The surface covered by the binder consisted largely of hydrophobic loops, together with a helical tryptophan and valine and an arginine presented by a strand. It belonged to a DUF3074 domain-containing protein from Eurotiales, and the binder was a helical minibinder of 78 residues. All structures and outcomes described here were computed, and none was measured.

Target sequence: MNPTLQFLTTTPHPFSILPDHPSLNPDSRPSPKSFLHTVLTESDAFLTSIPHTFHRDPKPRSSPPSTAPVTLSTRTIPDTNNQKSKQAFWACRTSVHDDAPAAGSAAWDEFRAGLRVNHAQNEMAYTPSVSAVDTMLGWPEVDVAGWRGVEMQVNLITHTFHPTALIAPRSFLVLAISADRDGEGEDSFVTVQIPLAARSETVPGALREKIAAATSRRTVFASYASVESVRRRDGRVEWTMATTSDAGGAIPQWVQRSWTMGGVPKAIVADVGLFIGWTAERRGGGADSRS

Starting binder sequence: SDDEEDEALGRAVLATIDEYLRNGDMTPESARLYFFDAYDEQLRERAGDSEDDLERLERNQERRLEELERRLEELERR

Structure prediction before any mutation:
């Protein structure tokens, strides 16, 4: 079963898809509520489909310092917008953690503080390559049918790699959405990231200038889409994340798909340990001058 | 010759990576990015020439990538 994905694509979207905002020219734009309902409906259907549509790797992975095993699964979905391959490769990781503020795990409140709120800013703290996060647009928090406390912003996320003289920075322009599932209290939330075309003529002039000020002519614009479901159940935290990405033409697709070559599957597994380790550091009093 | 140019590229790229890794100035992730950025410039140049030249460089890149990954695996194990 191959879903038709309107938003969850590797190919970045023009700004013309964005809903009404005071900083965007009035066009035939949907309301924020209508837009969010559509995106969250697509995202939830996709997330719900993962257990029976993705190919599960039978070998569990580890991601220290997290003690939870990480299950990998993959799927290739047709993407008529993808000029390179006509297909999008999706990698998904699933892990189940003890709901406990202890070594190797994190409490539910730490998952919420780290992933539900300020997701990109927090990622900068535990992902070494993330060097800047710039919020370009923000919408007021709203509720929509099926979802509560929905947050939406456009973020520019920059990765810097050393030595900077040899390796160009990589930037991602994304629409980031975070929401609680209605009817589950604060025990279930979803995050969605949708790639936006940073160098499209549809980017308003003021935002184009802001993007240019935060990047350089060397900057490689890359893209990704991601969906994430985090749920507290039976004293444990279930964490599922799926992503499709393109590193901006520097790395061949077959390398990006390969565990052995250090591609996306390996990178997303490693993120579990990075997050869990960061929550442990925060418990120990935040920034620590010890190396 | 074309073979000599491909071998020179591979040696220069891997030698640069070895130096930076040894000095602690580059991570394995950064080494992979540099490797692909360096080859990408040459692959784009050759795409305008002929498919035979492009295929030759791609085979060279694959062989050198295997060599790079062995070196990175050894480093990550230590």
């Amino acid at each position: 079963m191959n879903p038709t994905l309107q938003f969850l694509t590797t190919t970045p979207h023009p700004f013309s898809i964005l809903p009404d905002h005071p900083s965007l020219n009035p066009d035939s734009r949907p309301s924020p509520k209508s837009f969010l309902h559509t995106v969250l409906t697509e995202s939830d259907a996709f997330l719900t489909s993962i257990p029976h549509t993705f190919h599960r790797d039978p070998k569990p992975r580890s991601s220290p310092p997290s003690t939870a095993p990480v299950t990998l699964s993959t799927r290739t979905i047709p993407d008529t917008n993808n000029q390179k391959s006509k297909q999008a490769f999706w990698a998904c990781r699933t892990s189940v953690h003890d709901d406990a503020p202890a070594a190797g795990s994190a409490a539910w409140d730490e998952f919420r503080a780290g992933l539900r709120v300020n997701h990109a800013q927090n990622e900068m703290a535990y992902t070494p390559s993330v060097s800047a996060v710039d919020t370009m647009l923000g919408w007021p928090e709203v509720d929509v049918a099926g979802w509560r406390g929905v947050e939406m912003q456009v973020n520019l996320i920059t990765h810097t790699f050393h030595p900077t003289a040899l390796i160009a920075p990589r930037s991602f322009l994304v629409l980031a959405i975070s929401a609680d599932r209605d009817g589950e209290g604060e025990d279930s939330f979803v995050t969605v990231q949708i790639p936006l075309a940073a160098r499209s003529e549809t980017v308003p002039g003021a935002l184009r200038e802001k993007i240019a000020a935060a990047t350089s002519r060397r900057t490689v614009f890359a893209s990704y889409a991601s969906v994430e479901s985090v749920r507290r159940r039976d004293g444990r935290v279930e964490w599922t994340m799926a992503t499709t990405s393109d590193a901006g033409g520097a790395i061949p697709q077959w390398v990006q798909r390969s565990w052995t070559m250090g591609g996306v599957p390996k990178a997303i597994v490693a993120d579990v340990g990075l997050f869990i380790g960061w929550t442990a550091e925060r418990r120990g009093g935040g920034a620590d001058s010890r190396s | 010759s074309d073979d000599e140019e491909d071998e020179a590229l591979g040696r220069a790229v891997l030698a640069t990576i070895d130096e930076y890794l040894r000095n602690g100035d580059m991570t394995p992730e950064s080494a992979r990015l540099y490797f692909f950025d360096a080859y990408d410039e040459q692959l784009r140049e050759r795409a305008g020439d002929s498919e035979d030249d492009l295929e030759r460089l791609e085979r060279n890149q694959e062989r050198r990538l295997e060599e790079l990954e062995r070196r990175l695996e050894e480093l990550e194990r230590r």

Binder helix 2 lay against target Phe161, Leu166 and Ile167, with its Phe36 resting on target Ile251, Pro252 and Val255. Helix 1 reached target Pro163 and Leu166, while helix 3 covered target Trp254 and Met261. Each variant was made from, and compared with, the best design so far, termed the reference. All replacements were in the binder.

## Variant 1: T16W

Thr16, in helix 1, only grazed target Leu166. With T16W introduced, the predicted verdict for binding was impairment. Tryptophan could not be placed with confidence, so the contacts offered no explanation.

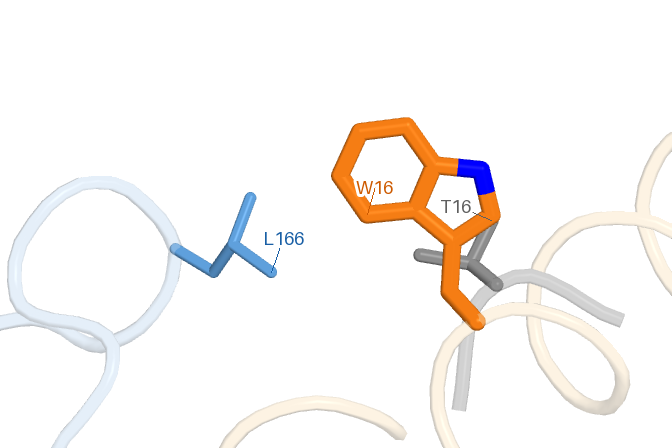
T16W beside target Leu166, with the old side chain in gray, the new one in orange and target residues in blue. Each close-up shows one of several predicted models, with close polar atoms joined by dashes; a bond that most other predictions lack is treated as absent in the text.

## Variant 2: L65Y

Leu65, in helix 3, rested against target Trp254 and Met261. The prediction was that L65Y would greatly improve binding, and this variant became the reference. Tyrosine kept those partners, reached target Val255 and hydrogen-bonded to the Met261 backbone, suggesting that both ring and hydroxyl were useful. Binder Glu66 also met Met261, while binder Arg32 came near the similarly charged target Lys266.

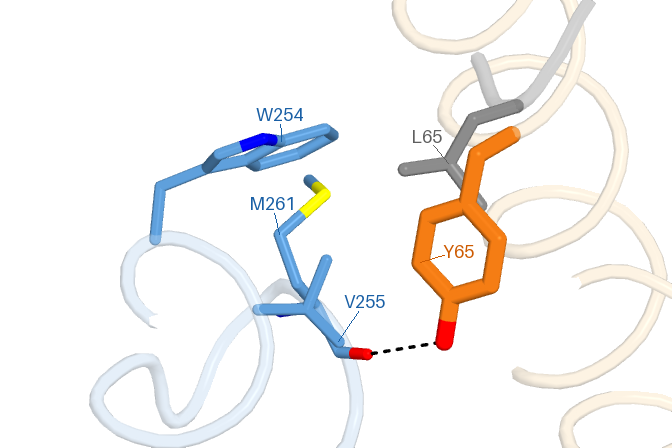
L65Y with target Trp254, Val255 and Met261.

## Variant 3: Y20V

Tyr20, in helix 1, lay across target Pro163 and Leu166. Y20V was expected to weaken binding and was set aside. Valine retained only Pro163, probably for lack of reach, and binder Ser30 lost its hydrogen bond to the backbone of target His162.

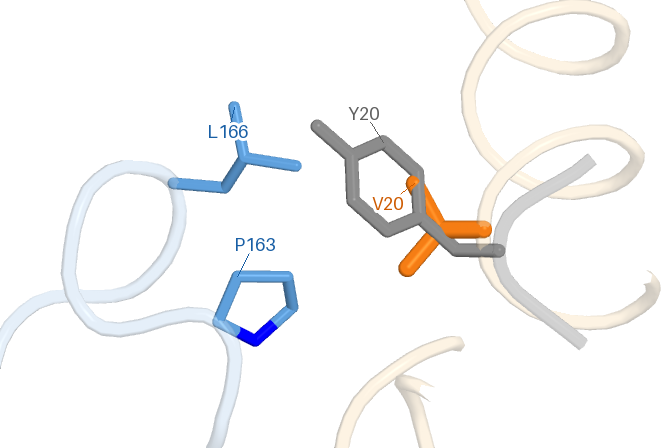
Y20V with target Pro163 and Leu166.

## Variant 4: D37E

Asp37, in helix 2, formed a salt bridge with target Arg170. With D37E introduced, the computed affinity fell. The bridge persisted, so the contacts did not explain the decline, although the longer, more flexible glutamate may have been costlier to hold in place.

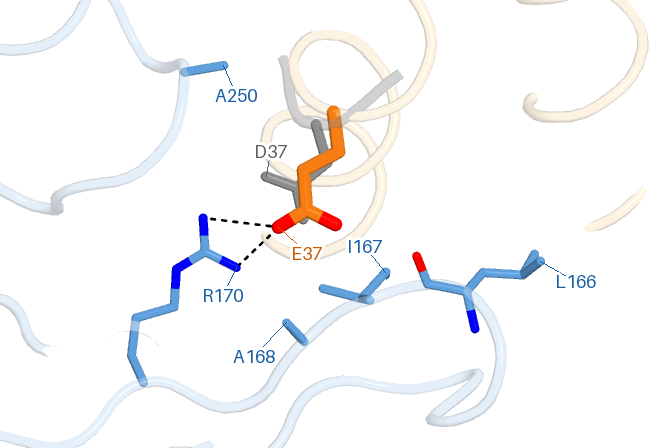
D37E with target Arg170 and neighbouring residues.

## Variant 5: Y34L

Tyr34, in helix 2, covered target Leu166 and Ile167. Introduced into the binder, Y34L gave a predicted affinity that was severely compromised. Leucine touched the same residues, but perhaps could not match the broad packing face of an aromatic ring.

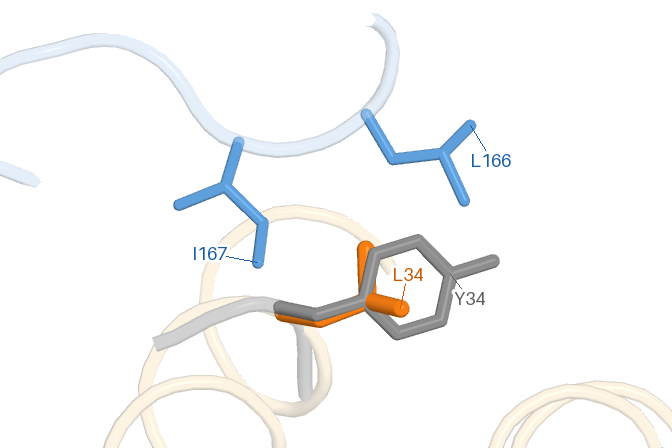
Y34L with target Leu166 and Ile167.

## Variant 6: Y20K+S30Q

Tyr20 contacted target Pro163 and Leu166, while Ser30, in helix 2, hydrogen-bonded to the target His162 backbone. For Y20K+S30Q, the computed verdict was impaired binding. Lysine merely brushed Leu166, whereas glutamine kept the bond and leaned on target His162 and Ile167. Binder Asp37 gained a hydrogen bond to the target Ala168 backbone, and binder Glu29 left target Phe161. Neither replacement could be blamed individually.

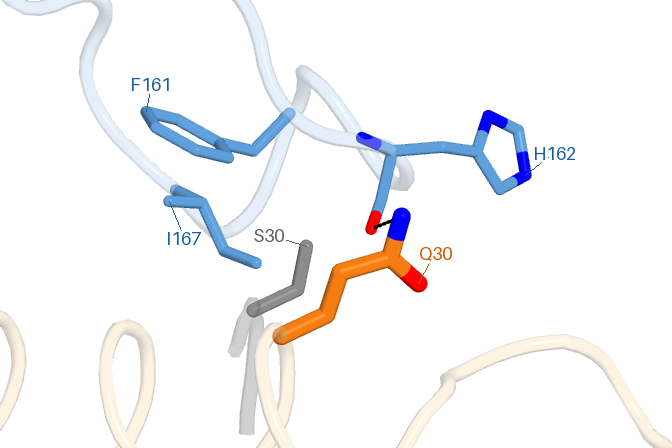
S30Q with target Phe161, His162 and Ile167.

## Variant 7: S30N+R32V

Ser30 bonded to the target His162 backbone, and Arg32, also in helix 2, sat near target Lys266. The modelling indicated that S30N+R32V would improve binding, and both replacements entered the reference. Asparagine preserved the bond while adding contact with target Phe161 and Ile167, and valine met target Met261.

Binder Glu29 moved from Phe161 to target Gly262 and formed a salt bridge with Lys266, and binder Asp37 bonded to the target Ala168 backbone. Meanwhile, binder Glu62 left target Trp254, and binder Tyr65 lost its hydrogen bond to Met261. Relief of charge repulsion and closer packing plausibly both helped, but their contributions were not separated.

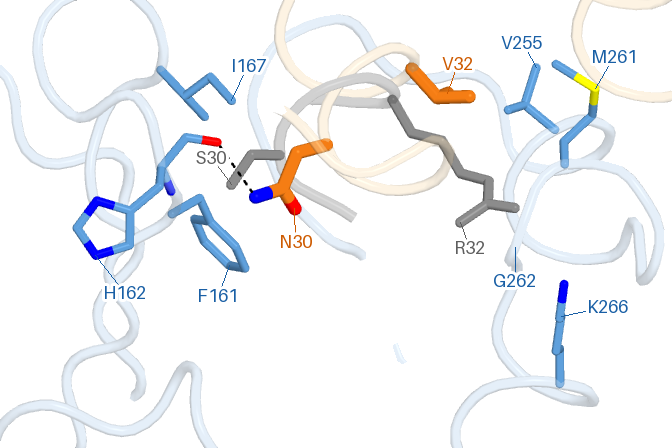
S30N+R32V with target residues including Phe161, His162, Ile167, Met261 and Lys266.

## Variant 8: Y65L

Tyr65 now lay against target Trp254, Val255 and Met261. The reversion Y65L was predicted to strengthen binding and was carried into the reference. Leucine kept Trp254 and Val255, binder Glu69 gained contact with Trp254, and binder Asp40 left target Ala250. Tyrosine may have lost its advantage once its hydrogen bond was gone and binder Val32 also covered Met261.

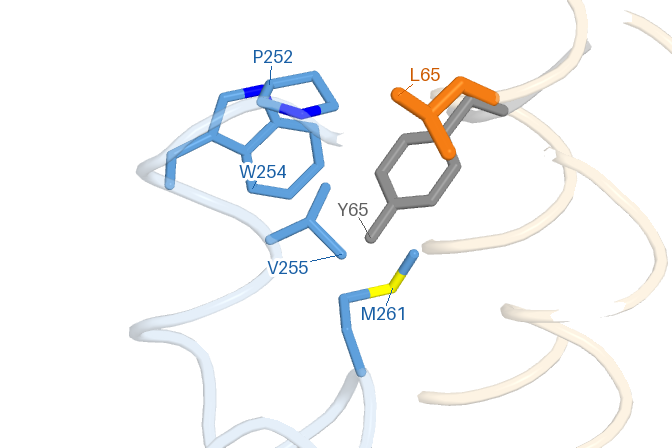
Y65L with target Pro252, Trp254, Val255 and Met261.

## Variant 9: Y20I

Tyr20 still spanned target Pro163 and Leu166. With Y20I introduced, the modelled affinity fell sharply. Isoleucine only skimmed both residues, although binder Leu65 gained contact with target Pro252. As with valine, a short, β-branched side chain seemed poorly shaped to cover this loop.

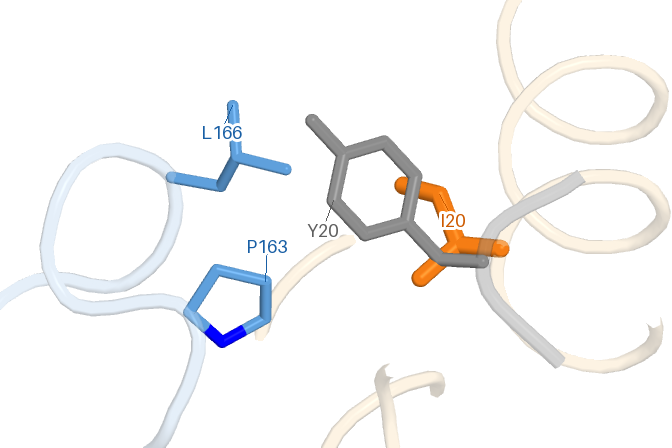
Y20I with target Pro163 and Leu166.

## Variant 10: L33V

Leu33, in helix 2, nestled against target Phe161 and Ile167. L33V gave a lower predicted affinity than the reference. Valine retained only Ile167, presumably being too short to reach the phenylalanine ring.

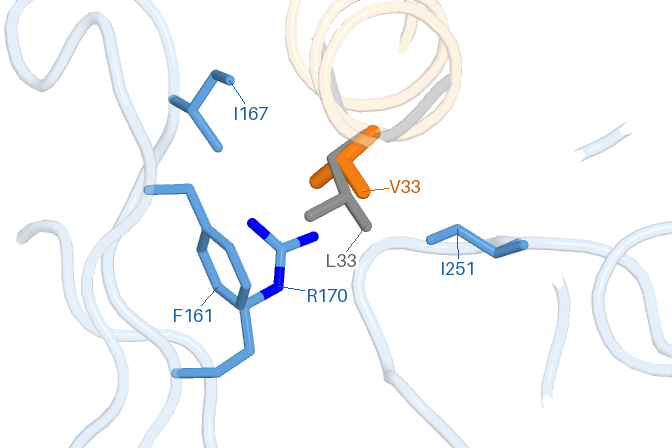
L33V with target Phe161, Ile167, Arg170 and Ile251.

## Variant 11: V32M

Val32 rested on target Met261. For V32M, the predicted verdict was severe impairment of binding. Methionine kept that contact, and binder Asp40 regained target Ala250, so the contacts left this large loss unexplained.

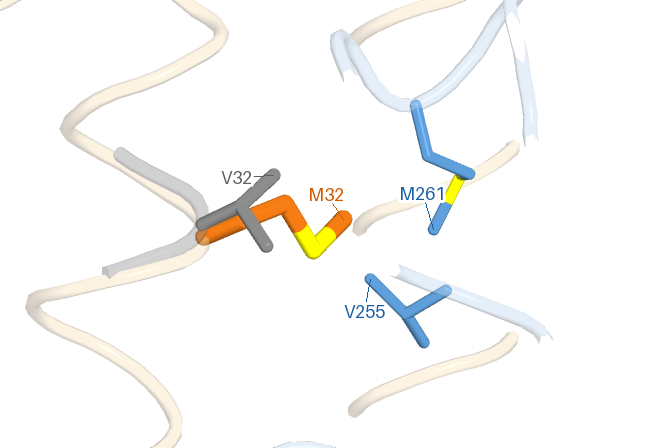
V32M with target Val255 and Met261.

## Variant 12: D37E

Asp37 now combined its salt bridge to target Arg170 with a hydrogen bond to the target Ala168 backbone. The prediction was that D37E would compromise binding. Glutamate kept both interactions and added packing against target Ile167 and Ala168. Its poorer showing in both backgrounds suggested that the shorter acid suited this site better.

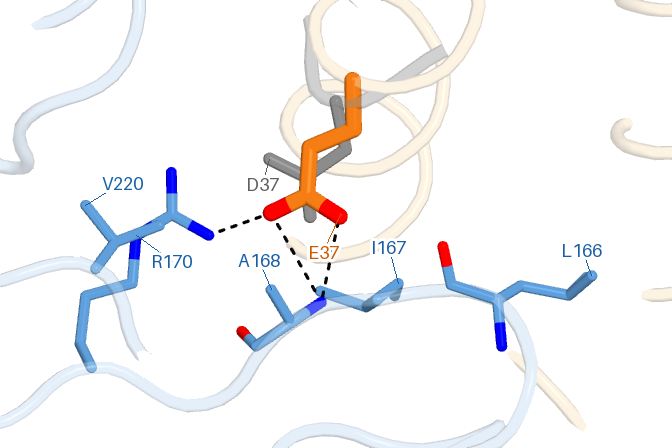
D37E with target residues including Ile167, Ala168 and Arg170.

## Variant 13: M26L+L65Y

Met26, in a binder loop, touched target Pro163, and Leu65 touched target Trp254 and Val255. M26L+L65Y was expected to weaken binding and was not retained. Both new residues kept these partners, and tyrosine added target Met261. However, binder Val32, Glu69 and Glu73 lost contact with target Met261, Trp254 and Thr260, respectively. Crowding by tyrosine would agree with variant 8, although M26L may have contributed.

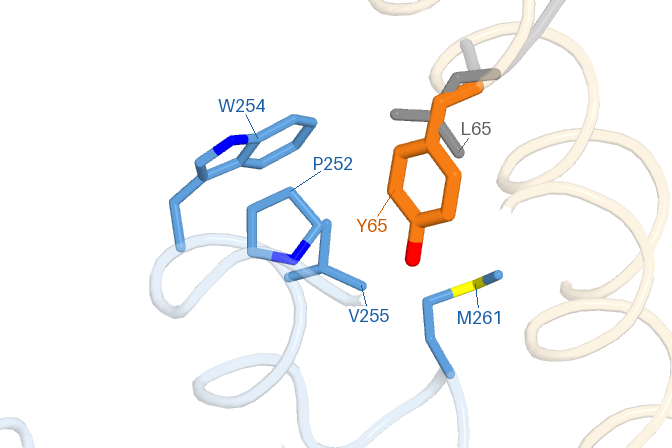
L65Y with target Pro252, Trp254, Val255 and Met261.

## Variant 14: Y20K+E69Q

Tyr20 covered target Pro163 and Leu166, while Glu69, in helix 3, lay against target Trp254 and Met261. With Y20K+E69Q introduced, the computed affinity held roughly steady, and the reference was kept. Lysine only grazed Leu166, and glutamine preserved the glutamate's contacts. Either lysine was tolerated here or E69Q offset its cost.

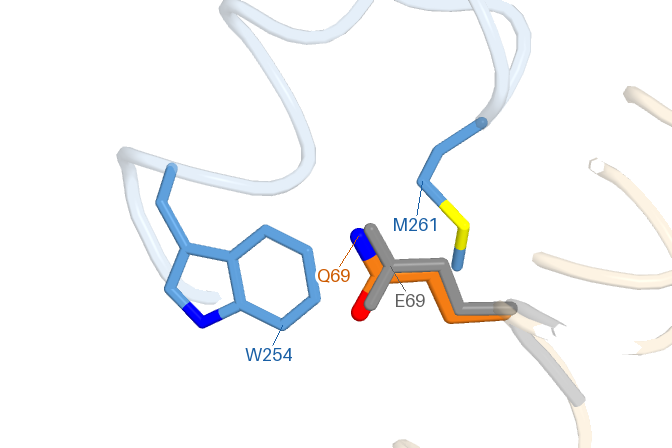
E69Q with target Trp254 and Met261.

## Variant 15: E76Q

Glu76, in helix 3, hydrogen-bonded to target Thr260. E76Q gave a predicted affinity that was essentially conserved, leaving the reference unchanged. Glutamine also made the bond, which apparently did not require a charge.

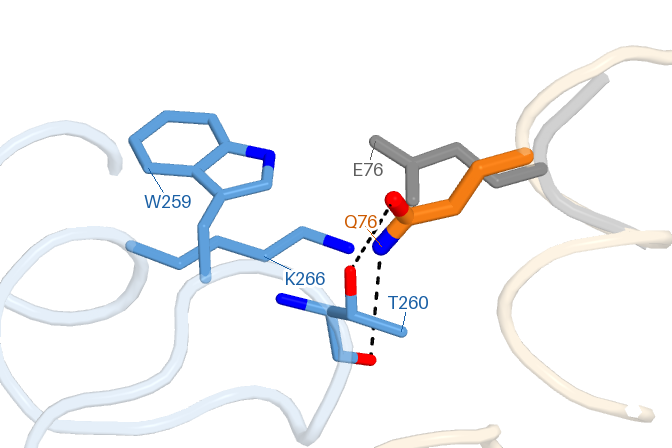
E76Q with target Trp259, Thr260 and Lys266.

## Variant 16: V32Y

Val32 sat against target Met261. With V32Y introduced, the computed verdict for binding was impairment. Tyrosine still touched Met261, so no lost contact accounted for the result. Taken with V32M, it suggested a preference for a compact residue, although size alone could not explain why methionine fared worse.

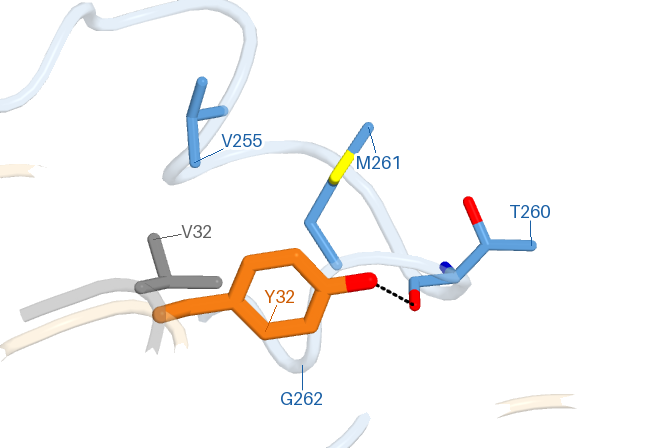
V32Y with target Val255, Thr260, Met261 and Gly262.

## The final design and the preferences of the target

The best design was variant 8, which differed from the start only by S30N+R32V. It was predicted to bind far better than the starting design, and its interface was modelled with confidence.

Final binder sequence: SDDEEDEALGRAVLATIDEYLRNGDMTPENAVLYFFDAYDEQLRERAGDSEDDLERLERNQERRLEELERRLEELERR

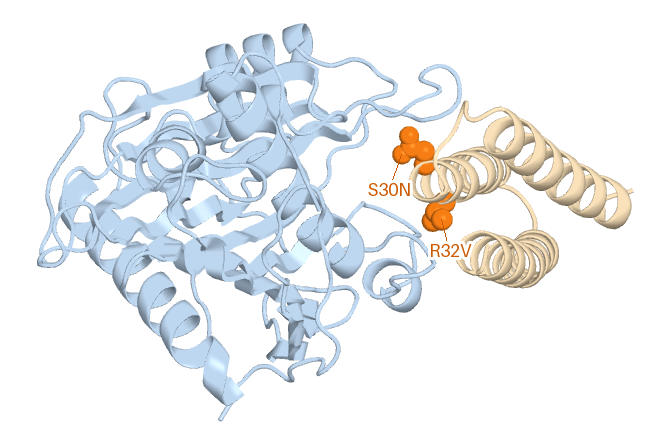
The final complex, with the target in pale blue, the binder in pale orange and side chains that differ from the start as orange spheres.

The predictions favored broad hydrophobic coverage of the target loop from Phe161 to Ile167, supplied by binder Tyr20, Met26, Leu33 and Tyr34, with a short acid at binder position 37 facing target Arg170. They also favored the binder pair of Asn30, bonded to the target backbone, and a compact, uncharged Val32, beside which Glu29 paired with target Lys266. With that pair present, leucine was preferred to tyrosine at binder position 65, against target Trp254 and Val255. Binder Phe36 provided further packing but was never varied, and position 76 accepted either glutamate or glutamine.

The predictions disfavored β-branched residues at binder positions 20 and 33, tryptophan at 16, methionine or tyrosine at 32, leucine at 34 and glutamate at 37. A positive charge near target Lys266 was probably also unfavorable.